# Mutating a minibinder against an Ancylobacter PIN domain nuclease

A tryptophan on a target helix was the most distinctive residue of the site, which otherwise mixed aliphatic side chains with a few arginines and a glutamine. The target was the PIN domain nuclease of an Ancylobacter toxin-antitoxin system, and its partner was a 70-residue minibinder. All structures and binding outcomes reported here were computed, and none was measured.

Target sequence: MGMPLLLDTCAALWVAQGAPISDEARGTLIEARLRGAPISISPMSAWEIGKLVEQGRVRLAMEPAKWFSALAGLPGMSIAMMTPETLIASSFLPGVPPLDPVDRVLIATARDQGYRLMTRDRIMLDYAETGYLQAVGC

Starting binder: MKEMFLFFLEIFGKDEDALLKFVKARLSQIGRLTEEEREEVRRDAREVAKEYGLSEEFLRKLDEVLEEFR

Computed backbone of the complex, before any changes:
């Protein structure tokens, strides 16, 4: 199996809505499907999407819980585990990690469970360049 | 809009009900569509349906979805 993917919150939104993403990200998603590698989304992204909708910063075609369930139920998608160990690890990331708590939890999840993190966030991609995270730009 | 259909089919496969939901989610981001824009989506869908073997029922249901965004 190829290495599994973890989508950050924005990547999850773009994938769910078919928004334009880089050729590299598209190819990575297709390869994951062909190889049977999971494409995962985090419970932290569900929380973040709920906040974005509540703040009026994101509009969804359906109730956020239904939206998340529909995405997670697509072929090849899964929900990443959130464990106490991973949550604690998010506070002790090496190097100069992002300050945002959701970003830190996503990074810790990817590190602990062997995901490549798919993201467009420059801060996350910069952190990956230091060798502490595997990432794919989208 | 052809990219939207191809994206779904390449990544998630040929599940017509899921594809319709995917299309509706995308159109809801856009909001209203002009008649020209709706016709472009119909044209793109017919091309993709020939290539991937999507049913006539899918095309009829897509028409119904597009009318929601007039």
């Amino acid at each position: 199996m190829g290495m599994p993917l973890l989508l950050d919150t924005c990547a999850a939104l773009w994938v769910a809505q078919g928004a334009p993403i880089s050729d590299e990200a598209r190819g990575t998603l297709i390869e994951a499907r062909l190889r049977g590698a999971p494409i995962s989304i985090s419970p932290m992204s569900a929380w973040e999407i709920g906040k974005l909708v509540e703040q009026g910063r994101v509009r969804l075609a359906m109730e956020p819980a239904k939206w998340f369930s529909a995405l997670a139920g697509l072929p090849g998608m899964s929900i990443a585990m959130m464990t106490p160990e991973t949550l604690i690890a998010s506070s002790f990331l090496p190097g100069v990690p992002p300050l945002d708590p959701v970003d830190r939890v996503l990074i810790a999840t990817a590190r602990d469970q062997g995901y490549r993190l798919m993201t467009r966030d420059r801060i996350m991609l910069d952190y990956a360049e230091t060798g502490y995270l595997q990432a794919v730009g989208c | 809009m052809k990219e939207m259909f191809l994206f779904f089919l390449e990544i998630f496969g040929k599940d017509e009900d899921a594809l319709l939901k995917f299309v509706k989610a995308r159109l809801s981001q856009i909001g209203r569509l002009t008649e020209e824009e709706r016709e472009e989506v119909r044209r793109d869908a017919r091309e993709v349906a020939k290539e991937y073997g999507l049913s006539e029922e899918f095309l009829r249901k897509l028409d119904e979805v597009l009318e929601e965004f007039r």

Each candidate was made from the current lead, the best design up to that point, and compared with it. Mutations always refer to the binder. The starting design, which served as the first lead, could not be placed reliably on the target.

## A18D

Binder Ala18, in helix 2 and without assignable contacts, became aspartate. Predicted binding was reduced. The candidate's placement was also uncertain, so no contact explained the cost of the added negative charge.

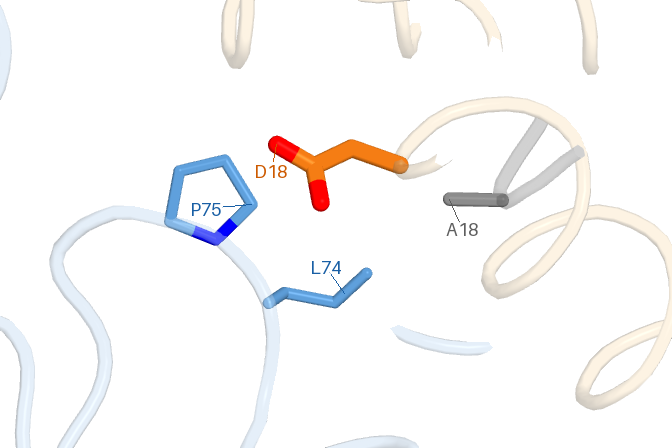
A18D near target Leu74 and Pro75, with the old side chain in gray, the new one in orange and target residues in blue. These views use one predicted model apiece and draw its polar contacts as dashes; a bond that most other predictions lack is treated as absent in the text.

## F8Y

This mutation added a hydroxyl to binder Phe8, a helix 1 residue whose partners were unknown. The more polar ring was expected to hurt binding. No dependable complex emerged to show why.

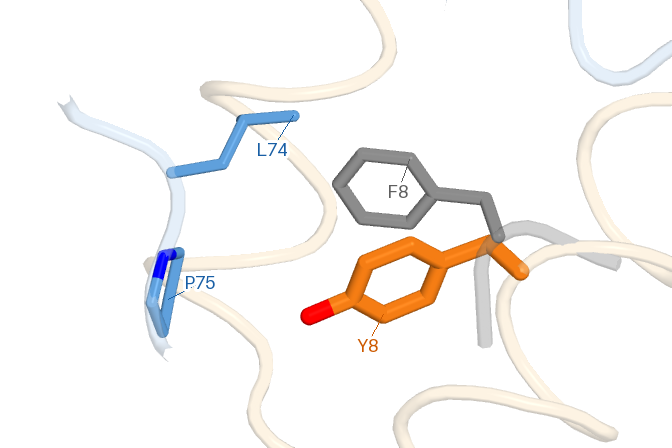
F8Y shown with target Leu74 and Pro75.

## E10D

Aspartate kept the charge of binder Glu10, in helix 1, but shortened a side chain that had no defined contacts. Predicted binding fell. Reach may have mattered, although the unsettled pose left that idea untested.

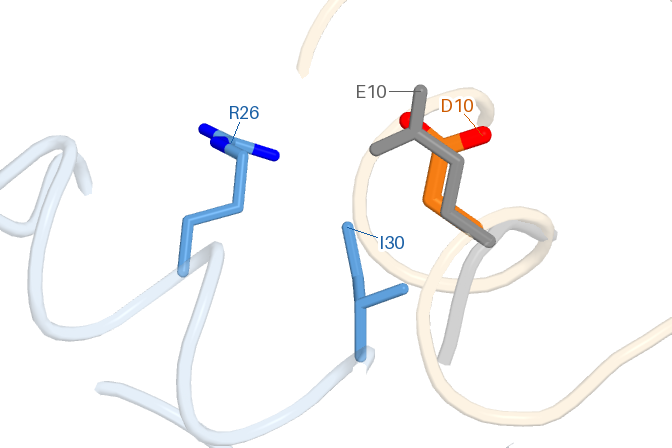
E10D beside target Arg26 and Ile30.

## E10I+R26F

Binder Glu10 in helix 1 and Arg26 in helix 2, neither with established partners, exchanged their charges for hydrophobic side chains. Together the mutations reduced predicted binding. The interface remained undefined, and their effects could not be separated.

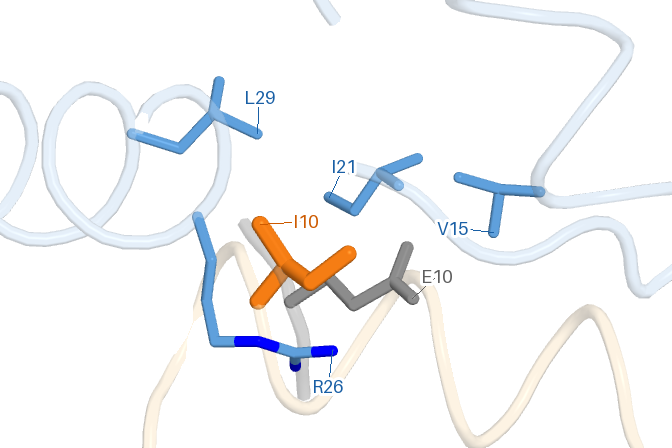
E10I with target Val15, Ile21, Arg26 and Leu29, the old binder superimposed on the new pose.

## F12Y

Tyrosine replaced binder Phe12 in helix 1, where the lead offered no trustworthy contacts. The change was expected to hurt. A hydroxyl can be costly to bury, but its surroundings in this candidate were unresolved.

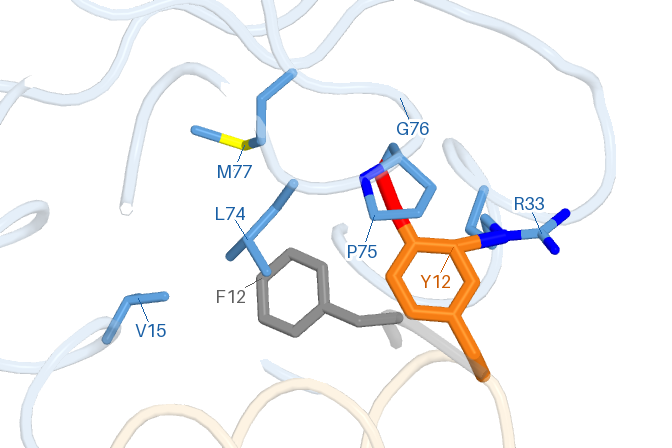
F12Y among target Val15, Arg33, Leu74, Pro75 and Met77.

## F7W+F8V

In binder helix 1, Phe7 grew to tryptophan while Phe8 shrank to valine; neither had known partners. Predicted binding was reduced, again without a reliable pose. Valine's modest helix propensity may have contributed, but neither mutation was tested alone.

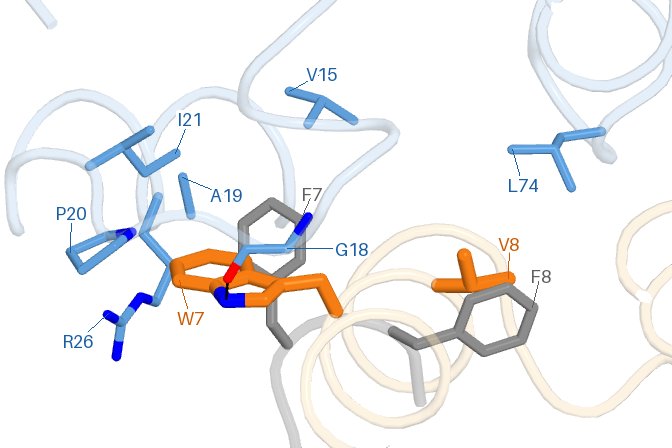
F7W+F8V with target residues including Val15, Gly18, Ile21, Arg26 and Leu74.

## F22H

Binder Phe22 in helix 2, its contacts undetermined, received the smaller, more polar ring of histidine. This lowered predicted binding. Loss of hydrophobic surface was a possible cause, though the binder's position stayed uncertain.

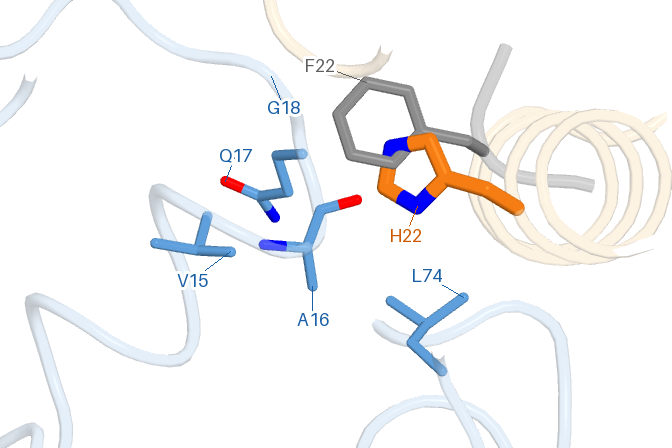
F22H near target Val15, Ala16, Gln17, Gly18 and Leu74.

## F22A

Alanine removed the same binder ring altogether, and this too was expected to hurt. No contacts could be assigned, but the histidine and alanine results both suggested a preference for a large nonpolar side chain.

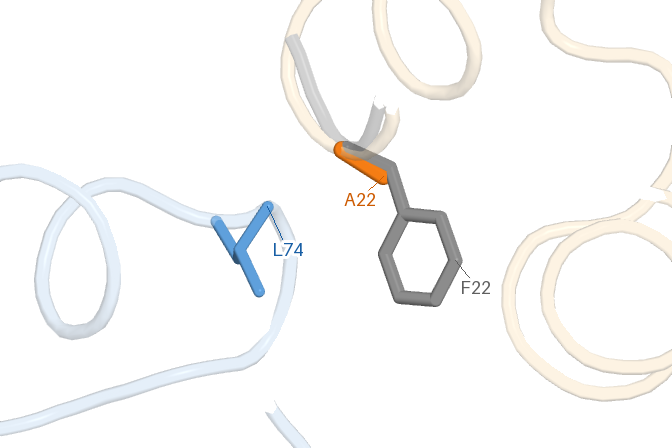
F22A with target Leu74, the old binder overlaid on the new pose.

## A25K

Binder Ala25, in helix 2 with no identified partner, became a long, positively charged lysine. Predicted binding declined. The modelled complex was too uncertain to supply a reason.

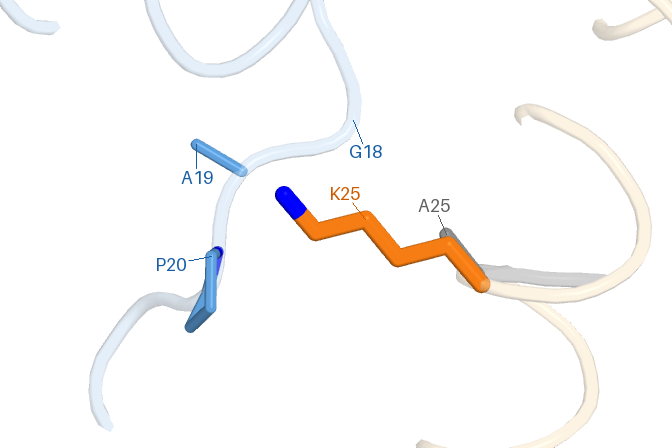
A25K with target Gly18, Ala19 and Pro20, the old binder aligned to the new pose.

## E3D

Binder Glu3, early in helix 1 and likewise without defined contacts, was shortened to aspartate. Predicted binding was essentially unchanged, and placement remained unresolved. The position seemed tolerant of this conservative exchange, but the starting design stayed the current lead.

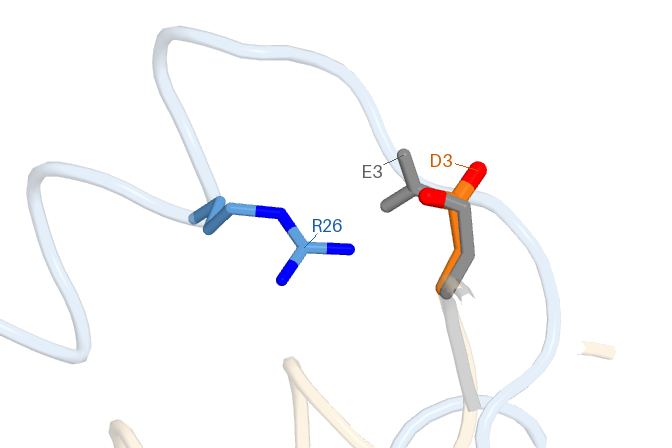
E3D shown with target Arg26.

## K21T

Binder Lys21 in helix 2, with no assignable contacts, was replaced by the short, neutral threonine. Predicted binding was greatly improved, and the candidate became the current lead.

The binder now adopted a defined pose, with its Thr21 resting against target Met62. A compact side chain bearing a methyl group plausibly suited this nonpolar neighbor better than a flexible, charged one. Without a reliable earlier pose, the benefit of removing lysine could not be distinguished from that of adding threonine.

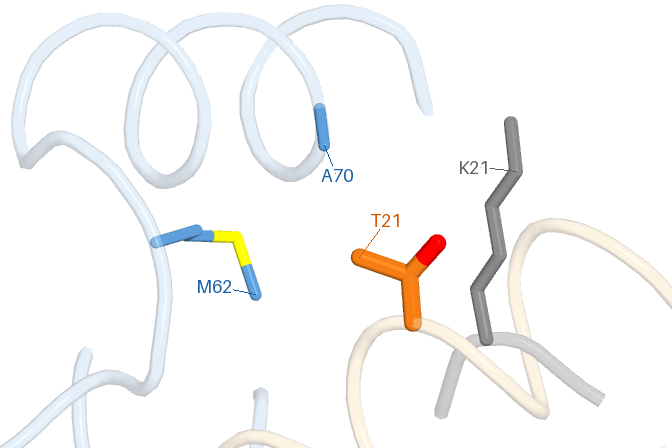
K21T beside target Met62 and Ala70.

## A18D on the K21T background

Aspartate was tried again at binder Ala18, which in the current lead only grazed target Leu74. Predicted binding dropped sharply, and the binder lost its defined placement. A carboxylate beside leucine would probably shed water without gaining a polar partner, an interpretation consistent with the earlier A18D result.

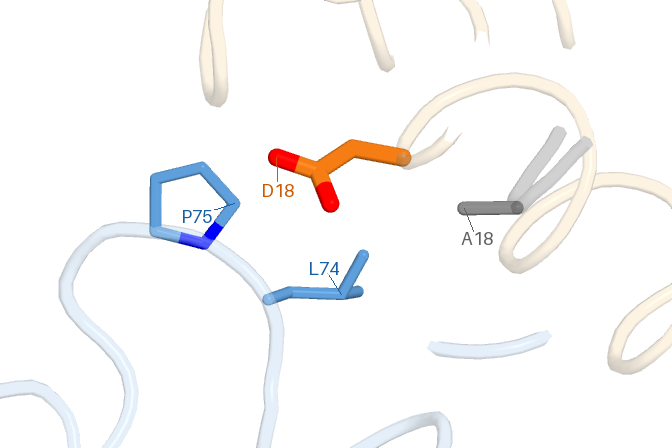
A18D on the K21T background, with target Leu74 and Pro75.

## R26A

Binder Arg26 hydrogen-bonded to the backbone of target Gln17 and Gly18 and lay against Gln17. Truncating it to alanine was expected to hurt considerably.

Binder Ala26 still touched target Gln17, but the hydrogen bonds were gone. Binder Ala25 also lost target Gln17 and Leu60, while binder Phe7 gained target Gly18. The likely cost was the removal of a polar link to the target backbone, which a methyl group could not replace.

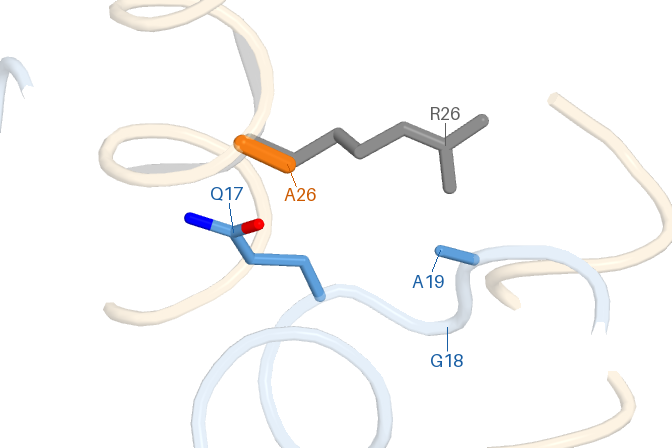
R26A near target Gln17, Gly18 and Ala19.

## R26N

Asparagine offered a shorter, neutral amide in place of binder Arg26 and its bonds to the backbone of target Gln17 and Gly18. Predicted binding was greatly reduced, and no credible pose remained. Hydrogen-bonding capacity alone was apparently insufficient here; the donor probably also needed suitable reach and orientation.

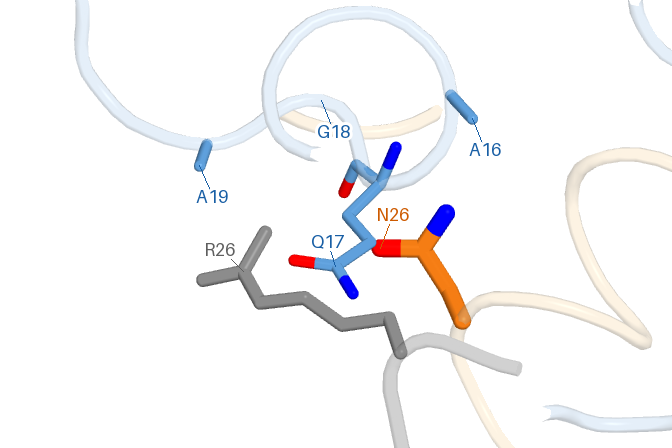
R26N with target Ala16, Gln17, Gly18 and Ala19.

## M4A

Binder Met4, in helix 1, lay against target Gln17 and Gly18 before being cut back to alanine. A large loss of predicted binding followed.

The alanine made no persistent contact. Binder Phe22 left target Trp67, Ala70 and Leu71 for Gln17 and Gly18, and binder Gln29 also picked up target Gln17. In this lead, methionine may therefore have supported the arrangement that held the phenylalanine against the target's hydrophobic helix.

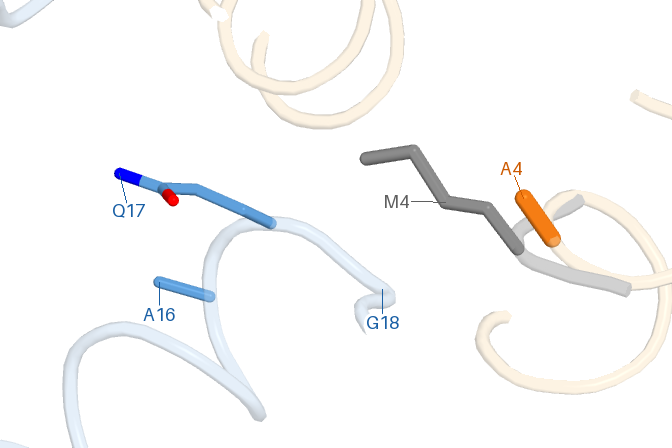
M4A beside target Ala16, Gln17 and Gly18.

## A18D+F22Y

This candidate combined aspartate at binder Ala18, which brushed target Leu74, with tyrosine at binder Phe22, which contacted target Ala16, Trp67, Ala70 and Leu71. The pair was expected to hurt severely.

Binder Asp18 touched target Pro75. Binder Tyr22 hydrogen-bonded to the backbone of target Val15 and Gly18 and sat against Ala16 and Leu74, giving up Trp67, Ala70 and Leu71. Among other shifts, binder Met4 lost target Gln17 and Gly18. The new hydrogen bonds apparently did not offset the costs, but because A18D was already strongly unfavorable alone, tyrosine could not be assigned the blame.

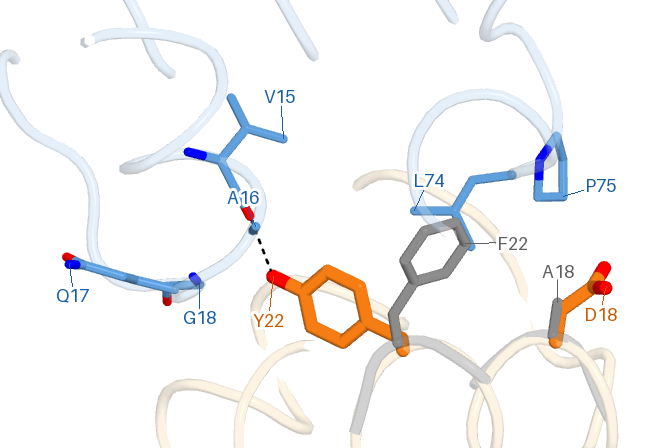
A18D+F22Y with target Val15, Ala16, Gly18, Leu74 and Pro75, the old binder superimposed on the new pose.

## R26S+Q29M

Serine replaced binder Arg26, the partner of the target backbone at Gln17 and Gly18. One helical turn along, methionine replaced binder Gln29, which hydrogen-bonded with target Arg59. Predicted binding was improved, and both mutations joined K21T in the current lead.

Binder Ser26 hydrogen-bonded to the backbone of target Ala16, and binder Met29 settled against target Leu13, Gln17 and Trp67. Contacts along helix 1 changed too: binder Glu10 met target Arg26, the backbone of binder Phe12 bonded to target Arg33, and binder Phe7 traded target Leu29 for Gly18. Binder Met4 no longer touched target Gln17 or Gly18.

Serine may have preserved a backbone link in an adjusted pose while methionine added hydrophobic burial. Neither mutation was isolated, so the gain belonged to the pair.

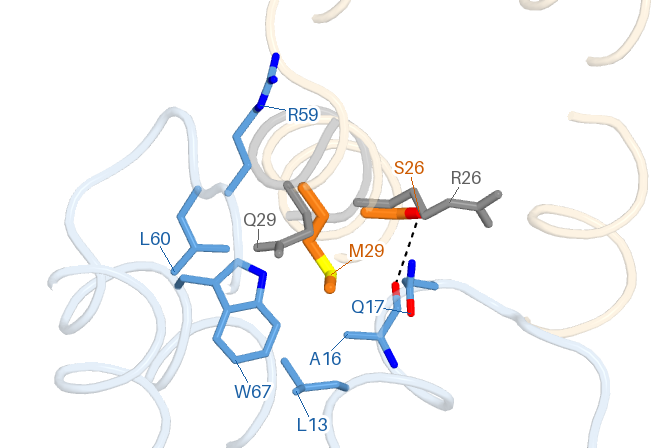
R26S+Q29M with target Leu13, Ala16, Gln17, Arg59 and Trp67, the old binder overlaid on the new pose.

## F12Y on the K21T+R26S+Q29M background

Binder Phe12 now nestled among target Val15, Leu74, Pro75 and Met77, its backbone hydrogen-bonded to target Arg33. Substituting tyrosine greatly reduced predicted binding, and the binder could no longer be positioned with confidence. The ring's nonpolar surroundings probably offered a hydroxyl neither room nor a partner, in keeping with the earlier F12Y result.

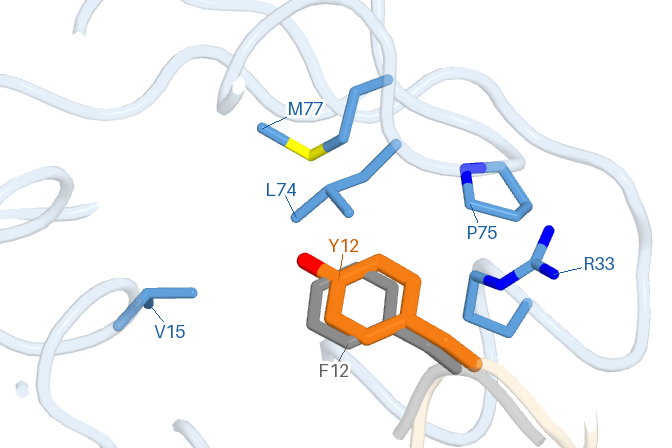
F12Y surrounded by target Val15, Arg33, Leu74, Pro75 and Met77.

## A25I

Binder Ala25, whose contact was a hydrogen bond from its backbone to target Trp67, was enlarged to isoleucine. The mutation was expected to help and was carried into the current lead.

Binder Ile25 kept that bond and added packing against target Ala16, Trp67, Ala70, Leu71 and Leu74. Nearby, binder Ser28 gained a hydrogen bond to target Trp67, and binder Met29 reached target Ala16. The branched hydrocarbon likely filled nonpolar space that alanine had left empty. Such a site would also disfavor lysine, although A25K had been tested on a different background.

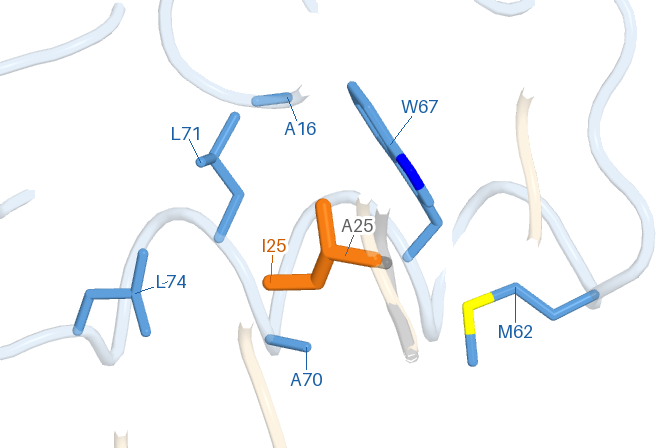
A25I among target Ala16, Met62, Trp67, Ala70, Leu71 and Leu74.

## K21T+A25I+R26S+Q29M and the target's preferences

The best design overall carried K21T+A25I+R26S+Q29M. Its predicted binding was greatly improved over the start, and its interface was modelled with confidence.

Final binder: MKEMFLFFLEIFGKDEDALLTFVKISLSMIGRLTEEEREEVRRDAREVAKEYGLSEEFLRKLDEVLEEFR

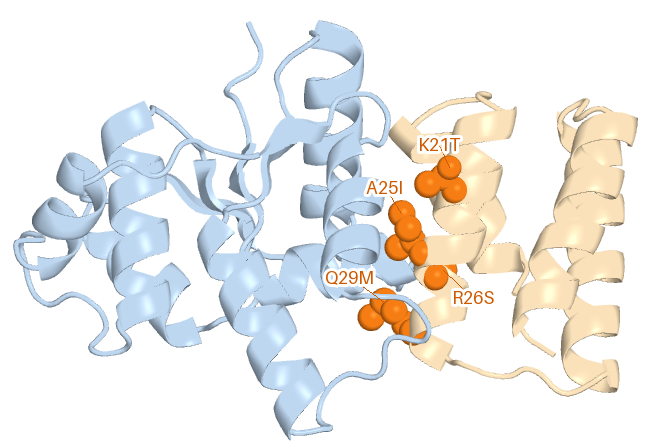
The whole final complex, with the target in pale blue, the binder in pale orange and side chains that differ from the start as orange spheres.

The predictions favored a largely hydrophobic face built from two binder helices. On helix 2, they favored a branched aliphatic residue at position 25 and a flexible nonpolar one at 29, both against target Trp67 and Ala16, with methionine at 29 tested only alongside serine at 26. Binder Phe22 covered target Val15, Ala16 and Leu74. Small, uncharged residues suited binder positions 18 and 21, which finally lay against target Pro75 and Ala70, respectively.

On helix 1, the models preferred phenylalanine at position 12, against target Val15, Leu74, Pro75 and Met77. Binder Phe7 extended the nonpolar face to target Val15, Gly18 and Ile21, and binder Ile11, which was never varied, reached target Leu29 and Ile30.

The favored design placed polar groups where they had specific partners. Binder Glu10 formed a salt bridge with target Arg26, binder Ser26 bonded to the backbone of target Ala16, and binder Ser28 bonded to target Ala61 and Trp67. The backbone of binder Ile11 and Phe12 engaged target Arg33.

In the binder, the predictions disfavored aspartate at 18, lysine at 21 or 25, tyrosine at 12, and alanine or asparagine as lone replacements for Arg26. They also disfavored trimming Met4 while it contacted the target. With less structural support, they argued against shortening Glu10, adding a hydroxyl to Phe8, or making Phe22 smaller or more polar.